# A minibinder for a bacterial virulence protein

The target is a bacterial virulence protein, or one domain of it: MTPENDTVWLTQQQMAEPFDKERSVITKHIGNIFKEKELDKDSNVQNLHITNSDRPVSFYSLDVIISAGYRVKSQRGIAFLPLMKNA

The starting design is a 90-residue minibinder: SEEEEEEELEMEVEELPGGRKRYPIAGVIVEAPSLERAVRVLRRKIEELRRLIRMFEEEEGEDSPYARGFRRIARLVERIARAAERELRQ

The predicted pose of the binder on its target:
Amino acid sequence: MTPENDTVWLTQQQMAEPFDKERSVITKHIGNIFKEKELDKDSNVQNLHITNSDRPVSFYSLDVIISAGYRVKSQRGIAFLPLMKNA
Amino acid sequence: SEEEEEEELEMEVEELPGGRKRYPIAGVIVEAPSLERAVRVLRRKIEELRRLIRMFEEEEGEDSPYARGFRRIARLVERIARAAERELRQ
């Protein structure tokens, strides 16, 4: 299957590092997204060889971090009423 | 190397099968058949990120570490979208 979606690819560091001490929570949810097959790994993860790197670098689509955010919210939202869905 | 991410913006665009390209913009790689399509997707994703940020802010306050993290990601994506838009005008 050819990934036909236009997207931006981020490294795992670029996705997780912005969360500082919560970085490990984000990383765990990313793992669970693929373990539970919420997102297709072949379409949402690429290993790319960039110039001057002797190892491929793993890149993740933006959908991965967005899905991770909703997983964090859902887990924390178990204790909250769904009252504030005014977006 | 450590601040070489802007140098990667000047890397060659990589051609892919099916007319797709990899654009090294602002230290990340954008994959799309054109920059115009990439910008549309990026702007849509920015809106999704903003909605998620608001949800964390409403539940945990502006100091939520998750809201802060997603704001940082949204700023990165906004930078990429602006860079792509500048490329389109050239």

The site combines a strand edge with a helical surface. The binder's third strand pairs with the target's Thr7 and Trp9, while binder arginines reach the acidic Asp6 in the neighbouring loop. The binder's first helix runs along the target's Leu62, Ile66, Gly69 and Tyr70 toward the basic Lys73 and Arg76. Its second helix covers a nonpolar patch around the target's Pro18, Phe19 and Ile65.

All structures and binding effects here are computed, and none of these binders has been made or tested. Each trial applies one or more swaps to the running best, initially the starting design, and is compared with it.

## Leu52Ala/Glu60Phe

This pair is predicted to be very harmful. In the first helix, binder Leu52 rests on the target's Gly69 and Tyr70, whereas alanine only grazes Tyr70. Binder Phe60 lies against the target's Lys73 but gives up the glutamate's salt bridge to Arg76. Lost packing, lost charge pairing or both could be responsible.

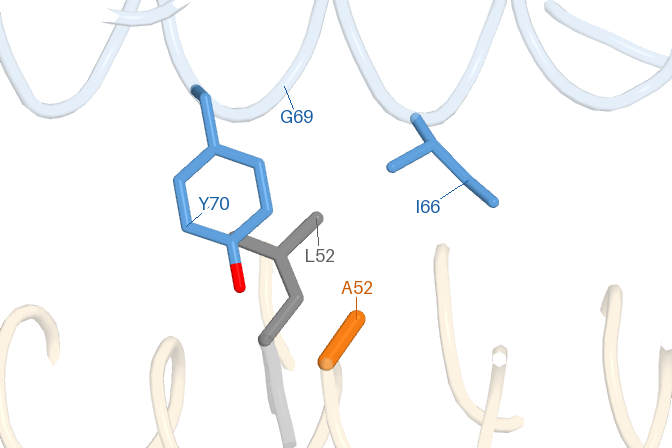
Leu52Ala beside the target's Ile66, Gly69 and Tyr70, with the old side chain gray, the new one orange and target residues blue. Dashes in these pictures mark polar contacts in a single prediction; a bond that most other predictions lack is treated as absent in the text.

## Ala83Val

The swap is expected to enhance affinity, and this design becomes the running best. Neither residue at position 83, in the second helix, makes steady contact with the target. Elsewhere, binder Leu52 and Phe56 gain contact with the target's Ile66 and Gly69, while binder Val28 and Val77 lose it with Val8 and Leu62. The larger side chain may adjust how the helices sit, but no direct contact explains the gain.

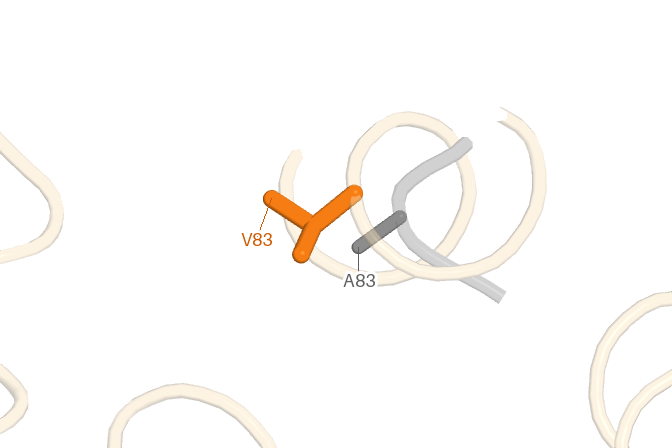
Ala83Val, with no target residue close enough to be drawn.

## Gly27Leu

Predicted binding is essentially unchanged, so the glycine stays. The backbone of this binder loop residue hydrogen-bonds to the target's Gln14. Leucine loses that bond and merely brushes nearby target side chains, but binder Ala26 forms a backbone bond to Gln14 instead, which may compensate.

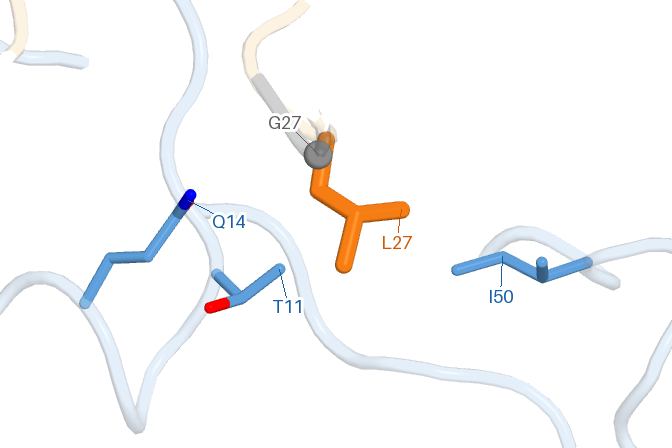
Gly27Leu near the target's Thr11, Gln14 and Ile50.

## Pro33Arg/Glu59Asp

Together these swaps are predicted to boost binding, and both join Val83 in the running best. Binder loop position 33 makes only glancing contact with the target's Asp6, before and after. In the first helix, binder Glu59 leans on the target's Lys73 in the running best, and the shorter Asp59 keeps that contact while forming a salt bridge. Better charge pairing is a plausible cause, though neither swap is tested alone.

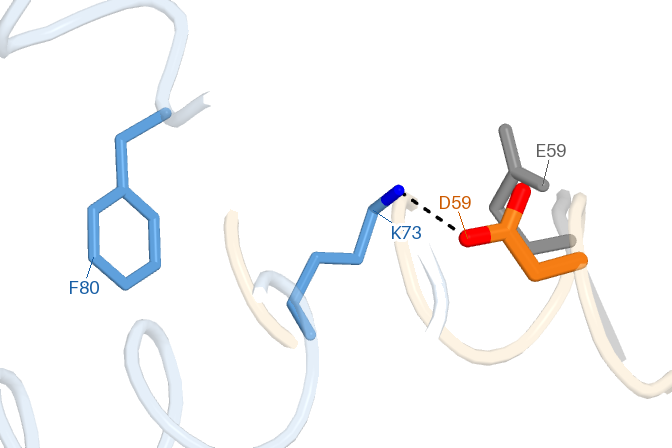
Glu59Asp with the target's Lys73 and Phe80.

## Glu60Asp/Ile73Trp

The result is expected to be a much weaker binder and is set aside. Binder Asp60 preserves the salt bridge to the target's Arg76. In the second helix, binder Ile73 fits against the target's Met15, Pro18, Phe19 and Ile65. Tryptophan also reaches Leu10 and Leu62 and hydrogen-bonds to the Met15 backbone, yet binder Tyr66 loses contact with the target's Phe19. The large ring may crowd the patch despite its added contacts.

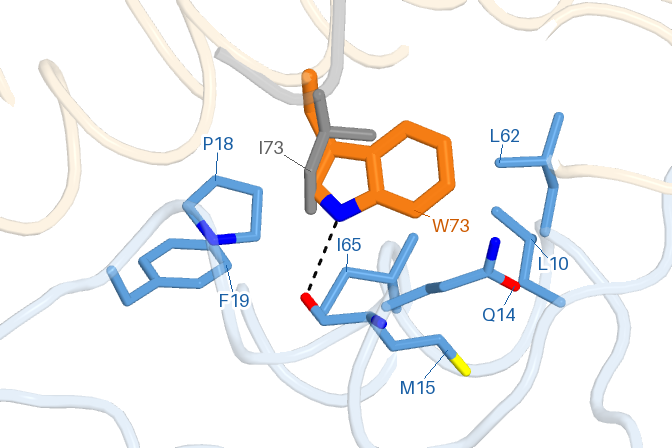
Ile73Trp among the target's Leu10, Met15, Pro18, Phe19, Leu62 and Ile65.

## Lys45Gln

This swap is expected to reduce affinity, and the lysine is retained. From the first helix, binder Lys45 lies across the target's Leu62 and forms a salt bridge with Asp63. Glutamine keeps the packing and hydrogen-bonds to the target's Thr7 and Asp63. Neutral hydrogen bonds appear to be a poor substitute for a positive charge beside this acid.

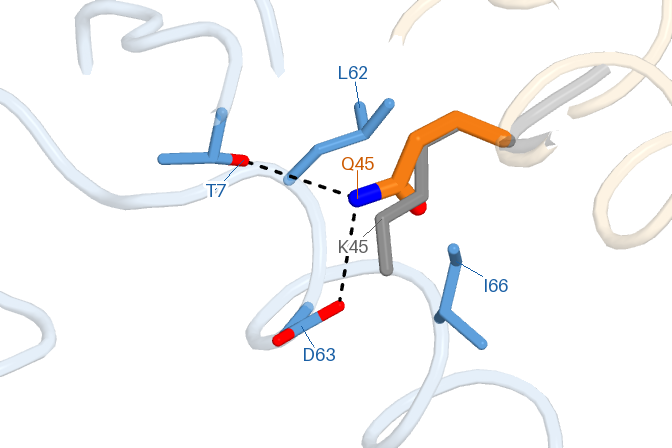
Lys45Gln with the target's Thr7, Leu62, Asp63 and Ile66.

## Lys45Gln/Glu87Arg

Predicted binding is weaker, and neither swap is kept. Binder Gln45 touches the target's Leu62 but here makes no bond to Asp63. Position 87, in the binder's second helix, has no steady target contact with either charge. The outcome resembles that of Lys45Gln alone, suggesting that the missing salt bridge is again the cost.

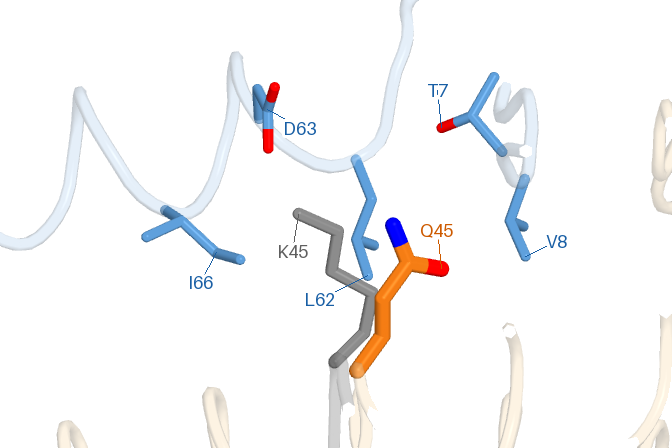
Lys45Gln near the target's Thr7, Val8, Leu62, Asp63 and Ile66.

## Asp59Tyr/Ile73Leu

The combination is predicted to diminish binding sharply. Binder Tyr59 trades the salt bridge with the target's Lys73 for contact with Phe80. Binder Leu73 keeps the target's Pro18 and Ile65 and gains Leu62, but loses Met15 and Phe19. The whole binder shifts, and its Lys45 no longer pairs with the target's Asp63. Either swap could be behind the movement.

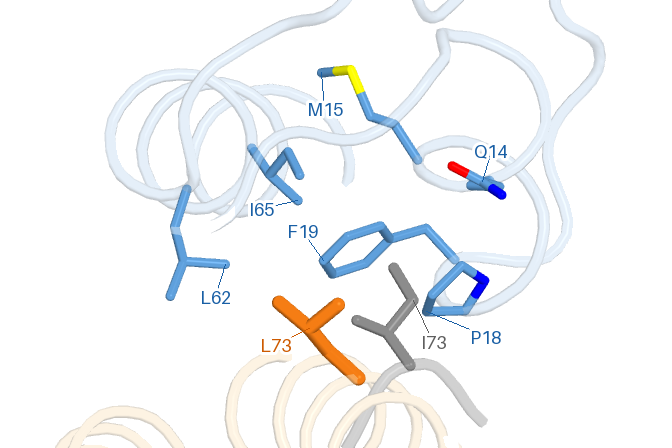
Ile73Leu among the target's Met15, Pro18, Phe19, Leu62 and Ile65.

## Tyr66Met

The swap is predicted to be harmless but no improvement, so the running best stands. In the second helix, binder Tyr66 contacts the target's Phe19, Glu22, Ile26 and Val72 and hydrogen-bonds to Glu22. Methionine covers the same residues, plus Val25, without the bond. Filling this space seems to matter more than supplying a ring or hydroxyl.

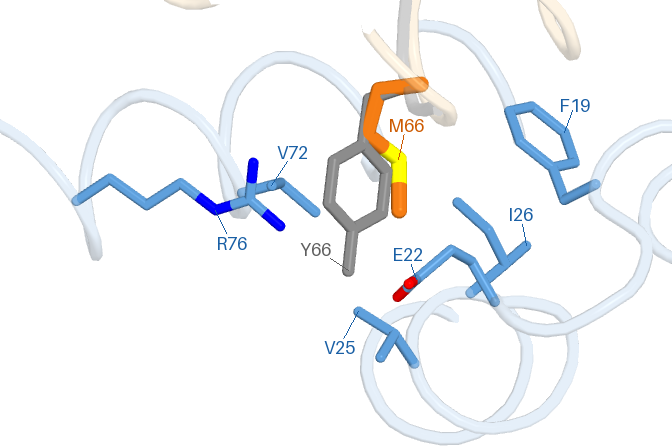
Tyr66Met with the target's Phe19, Glu22, Val25, Ile26 and Val72.

## Leu52Trp

Predicted binding is far weaker. Binder Trp52 retains leucine's contacts with the target's Ile66, Gly69 and Tyr70, adds Lys73 and hydrogen-bonds to the Ile66 backbone. However, binder Leu49 comes off the target's Ile66, and binder Arg20 lets go of Asn5. The ring is probably too bulky for the closely packed helices, disturbing the fit elsewhere.

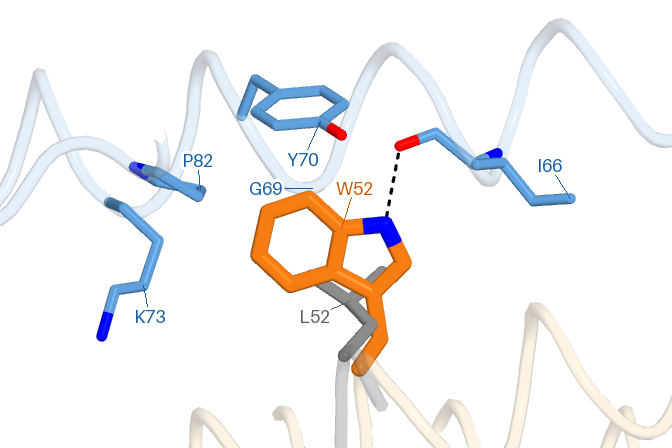
Leu52Trp against the target's Ile66, Gly69, Tyr70 and Lys73.

## Val28Ile/Val41Lys

This design is expected to be a weaker binder. In the third strand, binder Ile28 touches the target's Leu10 just as valine does. In the first helix, binder Lys41 keeps contact with the target's Asp6 and reaches Thr7, but forms no salt bridge. Binder Arg20 loses its hold on the target's Asn5. The contacts do not reveal which swap is responsible.

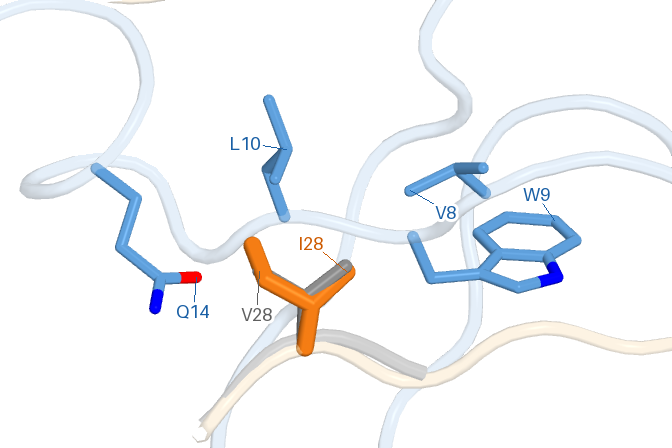
Val28Ile beside the target's Val8, Trp9, Leu10 and Gln14.

## Ile29Val/Leu76Ala

A large loss of affinity is predicted. In the third strand, binder Val29 preserves the backbone bond to the target's Trp9 and the packing on Trp9 and Phe59, adding Leu48. Binder Leu76, in the second helix, only skims the target's Leu10, and alanine has no steady contact. These small differences explain little. Removing the leucine may loosen the binder's own packing, since its Ile73 also loses the target's Ile65.

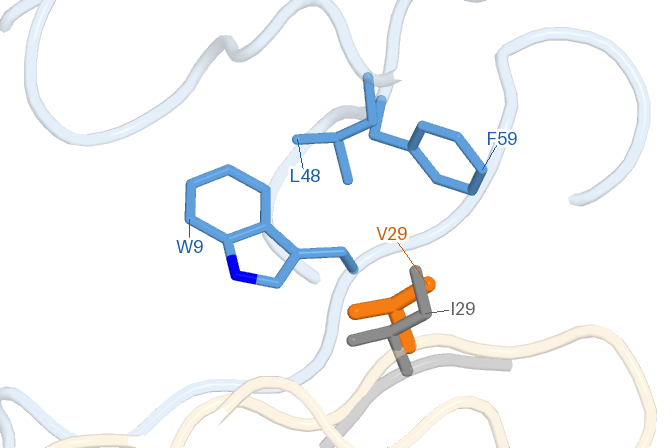
Ile29Val with the target's Trp9, Leu48 and Phe59.

## Ile29Val/Tyr66Pro

These swaps are predicted to be strongly harmful. Binder Val29 again maintains the strand pairing. Binder Pro66 touches the target's Val72 and Arg76 but loses Phe19, Glu22 and Ile26, all of which tyrosine and methionine reach. Proline may also distort the helix. That offers a likely explanation, although Val29 appears in both this trial and the previous one and cannot be cleared.

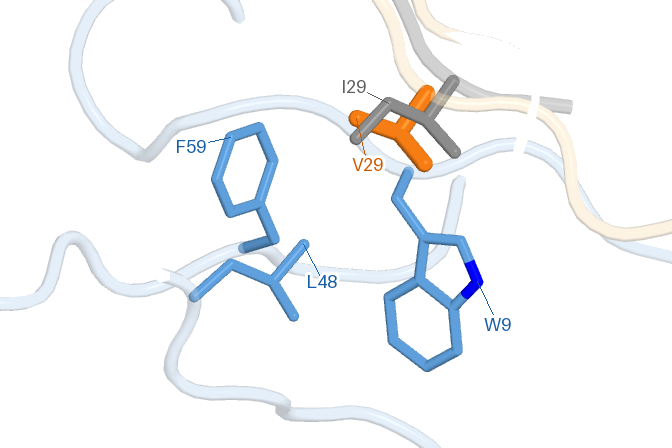
Ile29Val next to the target's Trp9, Leu48 and Phe59.

## Arg20Pro/Arg72Lys

The pair is expected to reduce affinity. From the second strand, binder Arg20 hydrogen-bonds to the backbone of the target's Asn5 and forms a salt bridge with Asp6. Proline does neither. In the second helix, binder Lys72 keeps the salt bridge to the target's Asp20 and the packing on Pro18, but loses arginine's bond to the Pro18 backbone. Both swaps remove polar links, so both may contribute.

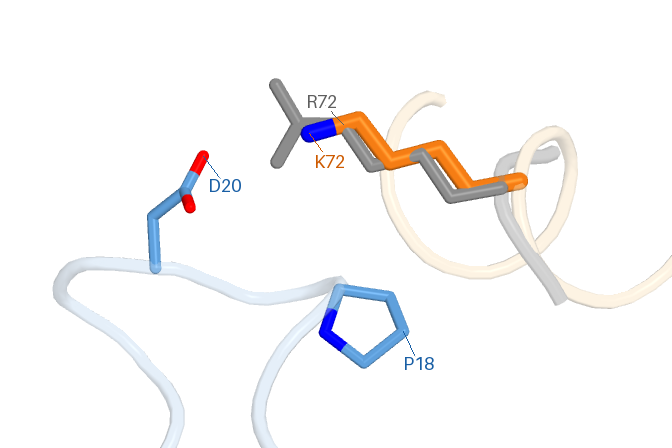
Arg72Lys with the target's Pro18 and Asp20.

## Val28Leu/Glu60Asp

Predicted binding is weaker with these swaps. Binder Leu28 extends valine's contact with the target's Leu10 to Val8 and Gln14, while binder Asp60 still pairs with the target's Arg76. No contact is lost that would explain the decline. Leucine's lower preference for strands and aspartate's lower preference for helices are possible causes.

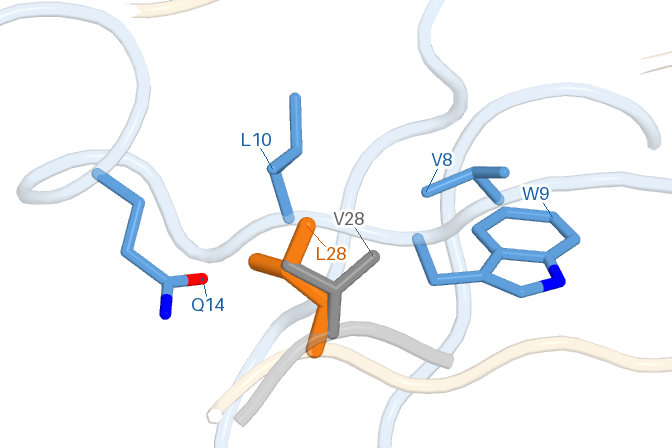
Val28Leu near the target's Val8, Trp9, Leu10 and Gln14.

## Arg33Ser/Arg37Tyr

The change is predicted to diminish binding. Binder position 33 stays at the fringe of the target's Asp6. In the first helix, binder Arg37 presses against Asp6 and forms a salt bridge, whereas tyrosine only brushes it and the target's Pro3. Removing positive charge near this acid is the probable cost, though the two swaps are not separated.

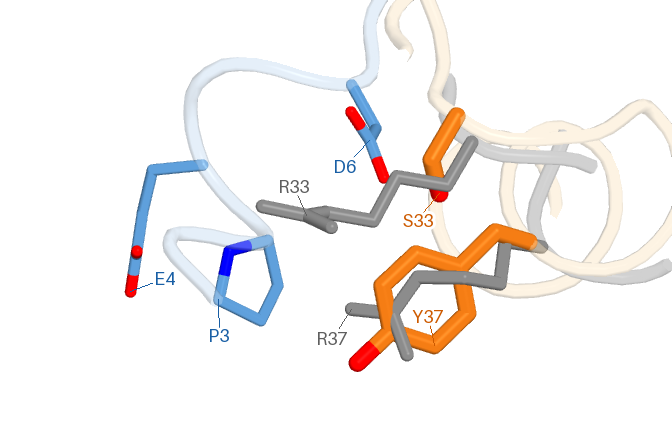
Arg37Tyr and Arg33Ser near the target's Pro3, Glu4 and Asp6.

## Ile29Ser/Lys45Asn

This variant is expected to be a far weaker binder. Binder Ser29 still touches the target's Phe59 but loses both packing and backbone pairing with Trp9. Binder Asn45 stays on the target's Leu62 and bonds to the Val8 backbone, giving up the Asp63 salt bridge. The binder also shifts position, plausibly because the strand edge and the first helix are loosened together.

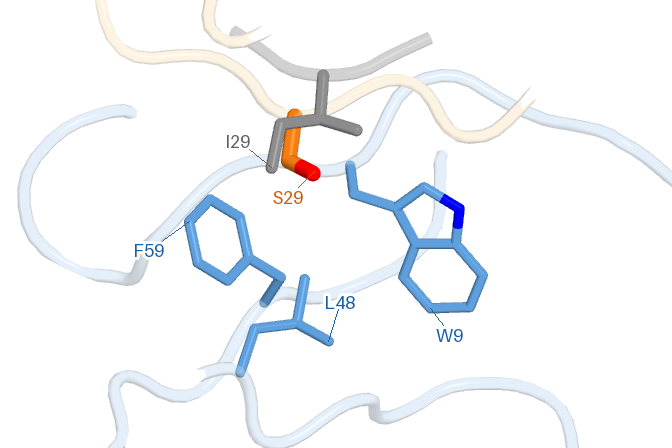
Ile29Ser with the target's Trp9, Leu48 and Phe59.

## Leu52Asp

The swap is predicted to be severely harmful. Binder Asp52 makes only faint contact with the target's Ile66 and Tyr70 and none with Gly69, and binder Arg20 loses the target's Asn5. A short, charged side chain seems ill suited to this nonpolar surface. Taken with the alanine and tryptophan variants, the result suggests that both size and hydrophobicity matter here.

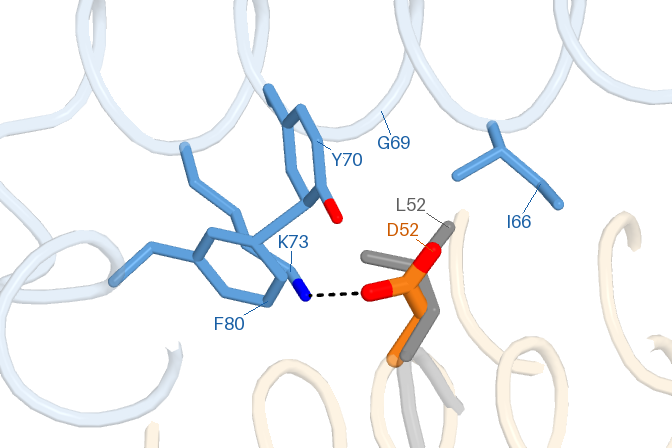
Leu52Asp beside the target's Ile66, Gly69, Tyr70 and Lys73.

## The final design

The best design overall carries Pro33Arg/Glu59Asp/Ala83Val. It is predicted to bind more strongly than the starting design, with a confidently modelled interface.

Its sequence is: SEEEEEEELEMEVEELPGGRKRYPIAGVIVEARSLERAVRVLRRKIEELRRLIRMFEEDEGEDSPYARGFRRIARLVERIARVAERELRQ

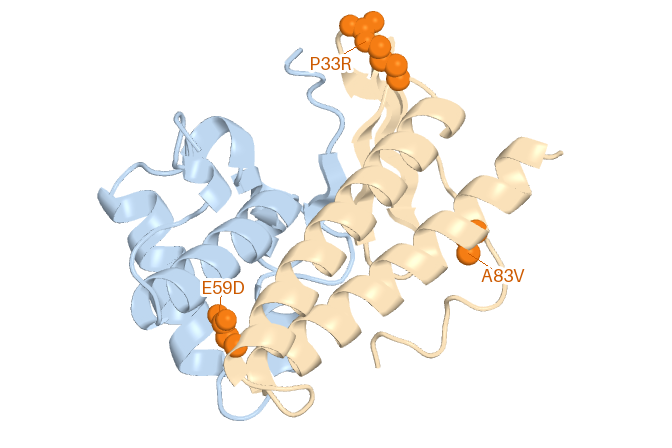
The final complex, with the target pale blue, the binder pale orange and side chains that differ from the start shown as orange spheres.

## What this target wants from a binder

The predictions favor nonpolar side chains matched in size to the target's helical surface. The clearest case is binder position 52, where leucine suits the target's Ile66, Gly69 and Tyr70. Position 66 accepts tyrosine or methionine against the target's Phe19, Ile26 and Val72. At position 73, isoleucine is favored over tryptophan or leucine, although that evidence comes from paired swaps.

At the strand edge, the models favor keeping binder Ile29 and Glu31 paired with the target's Trp9 and Thr7, with valine at position 28. Around these contacts they favor complementary charges. Binder Lys45 faces the target's Asp63, Arg20 and Arg37 face Asp6, and Arg72 faces Asp20, while binder Asp59 and Glu60 meet the target's Lys73 and Arg76. Of these, only Lys45 is tested alone. Residues away from the interface can matter too, as the predicted benefit of binder Val83 shows.

The predictions argue against shrinking, enlarging or charging position 52, and against exchanging salt bridges for neutral contacts. More tentatively, they disfavor proline at binder positions 20 and 66, serine at 29 and alanine at 76. Extra contacts alone are a poor guide, since a bulky side chain can touch more of this target and still weaken predicted binding.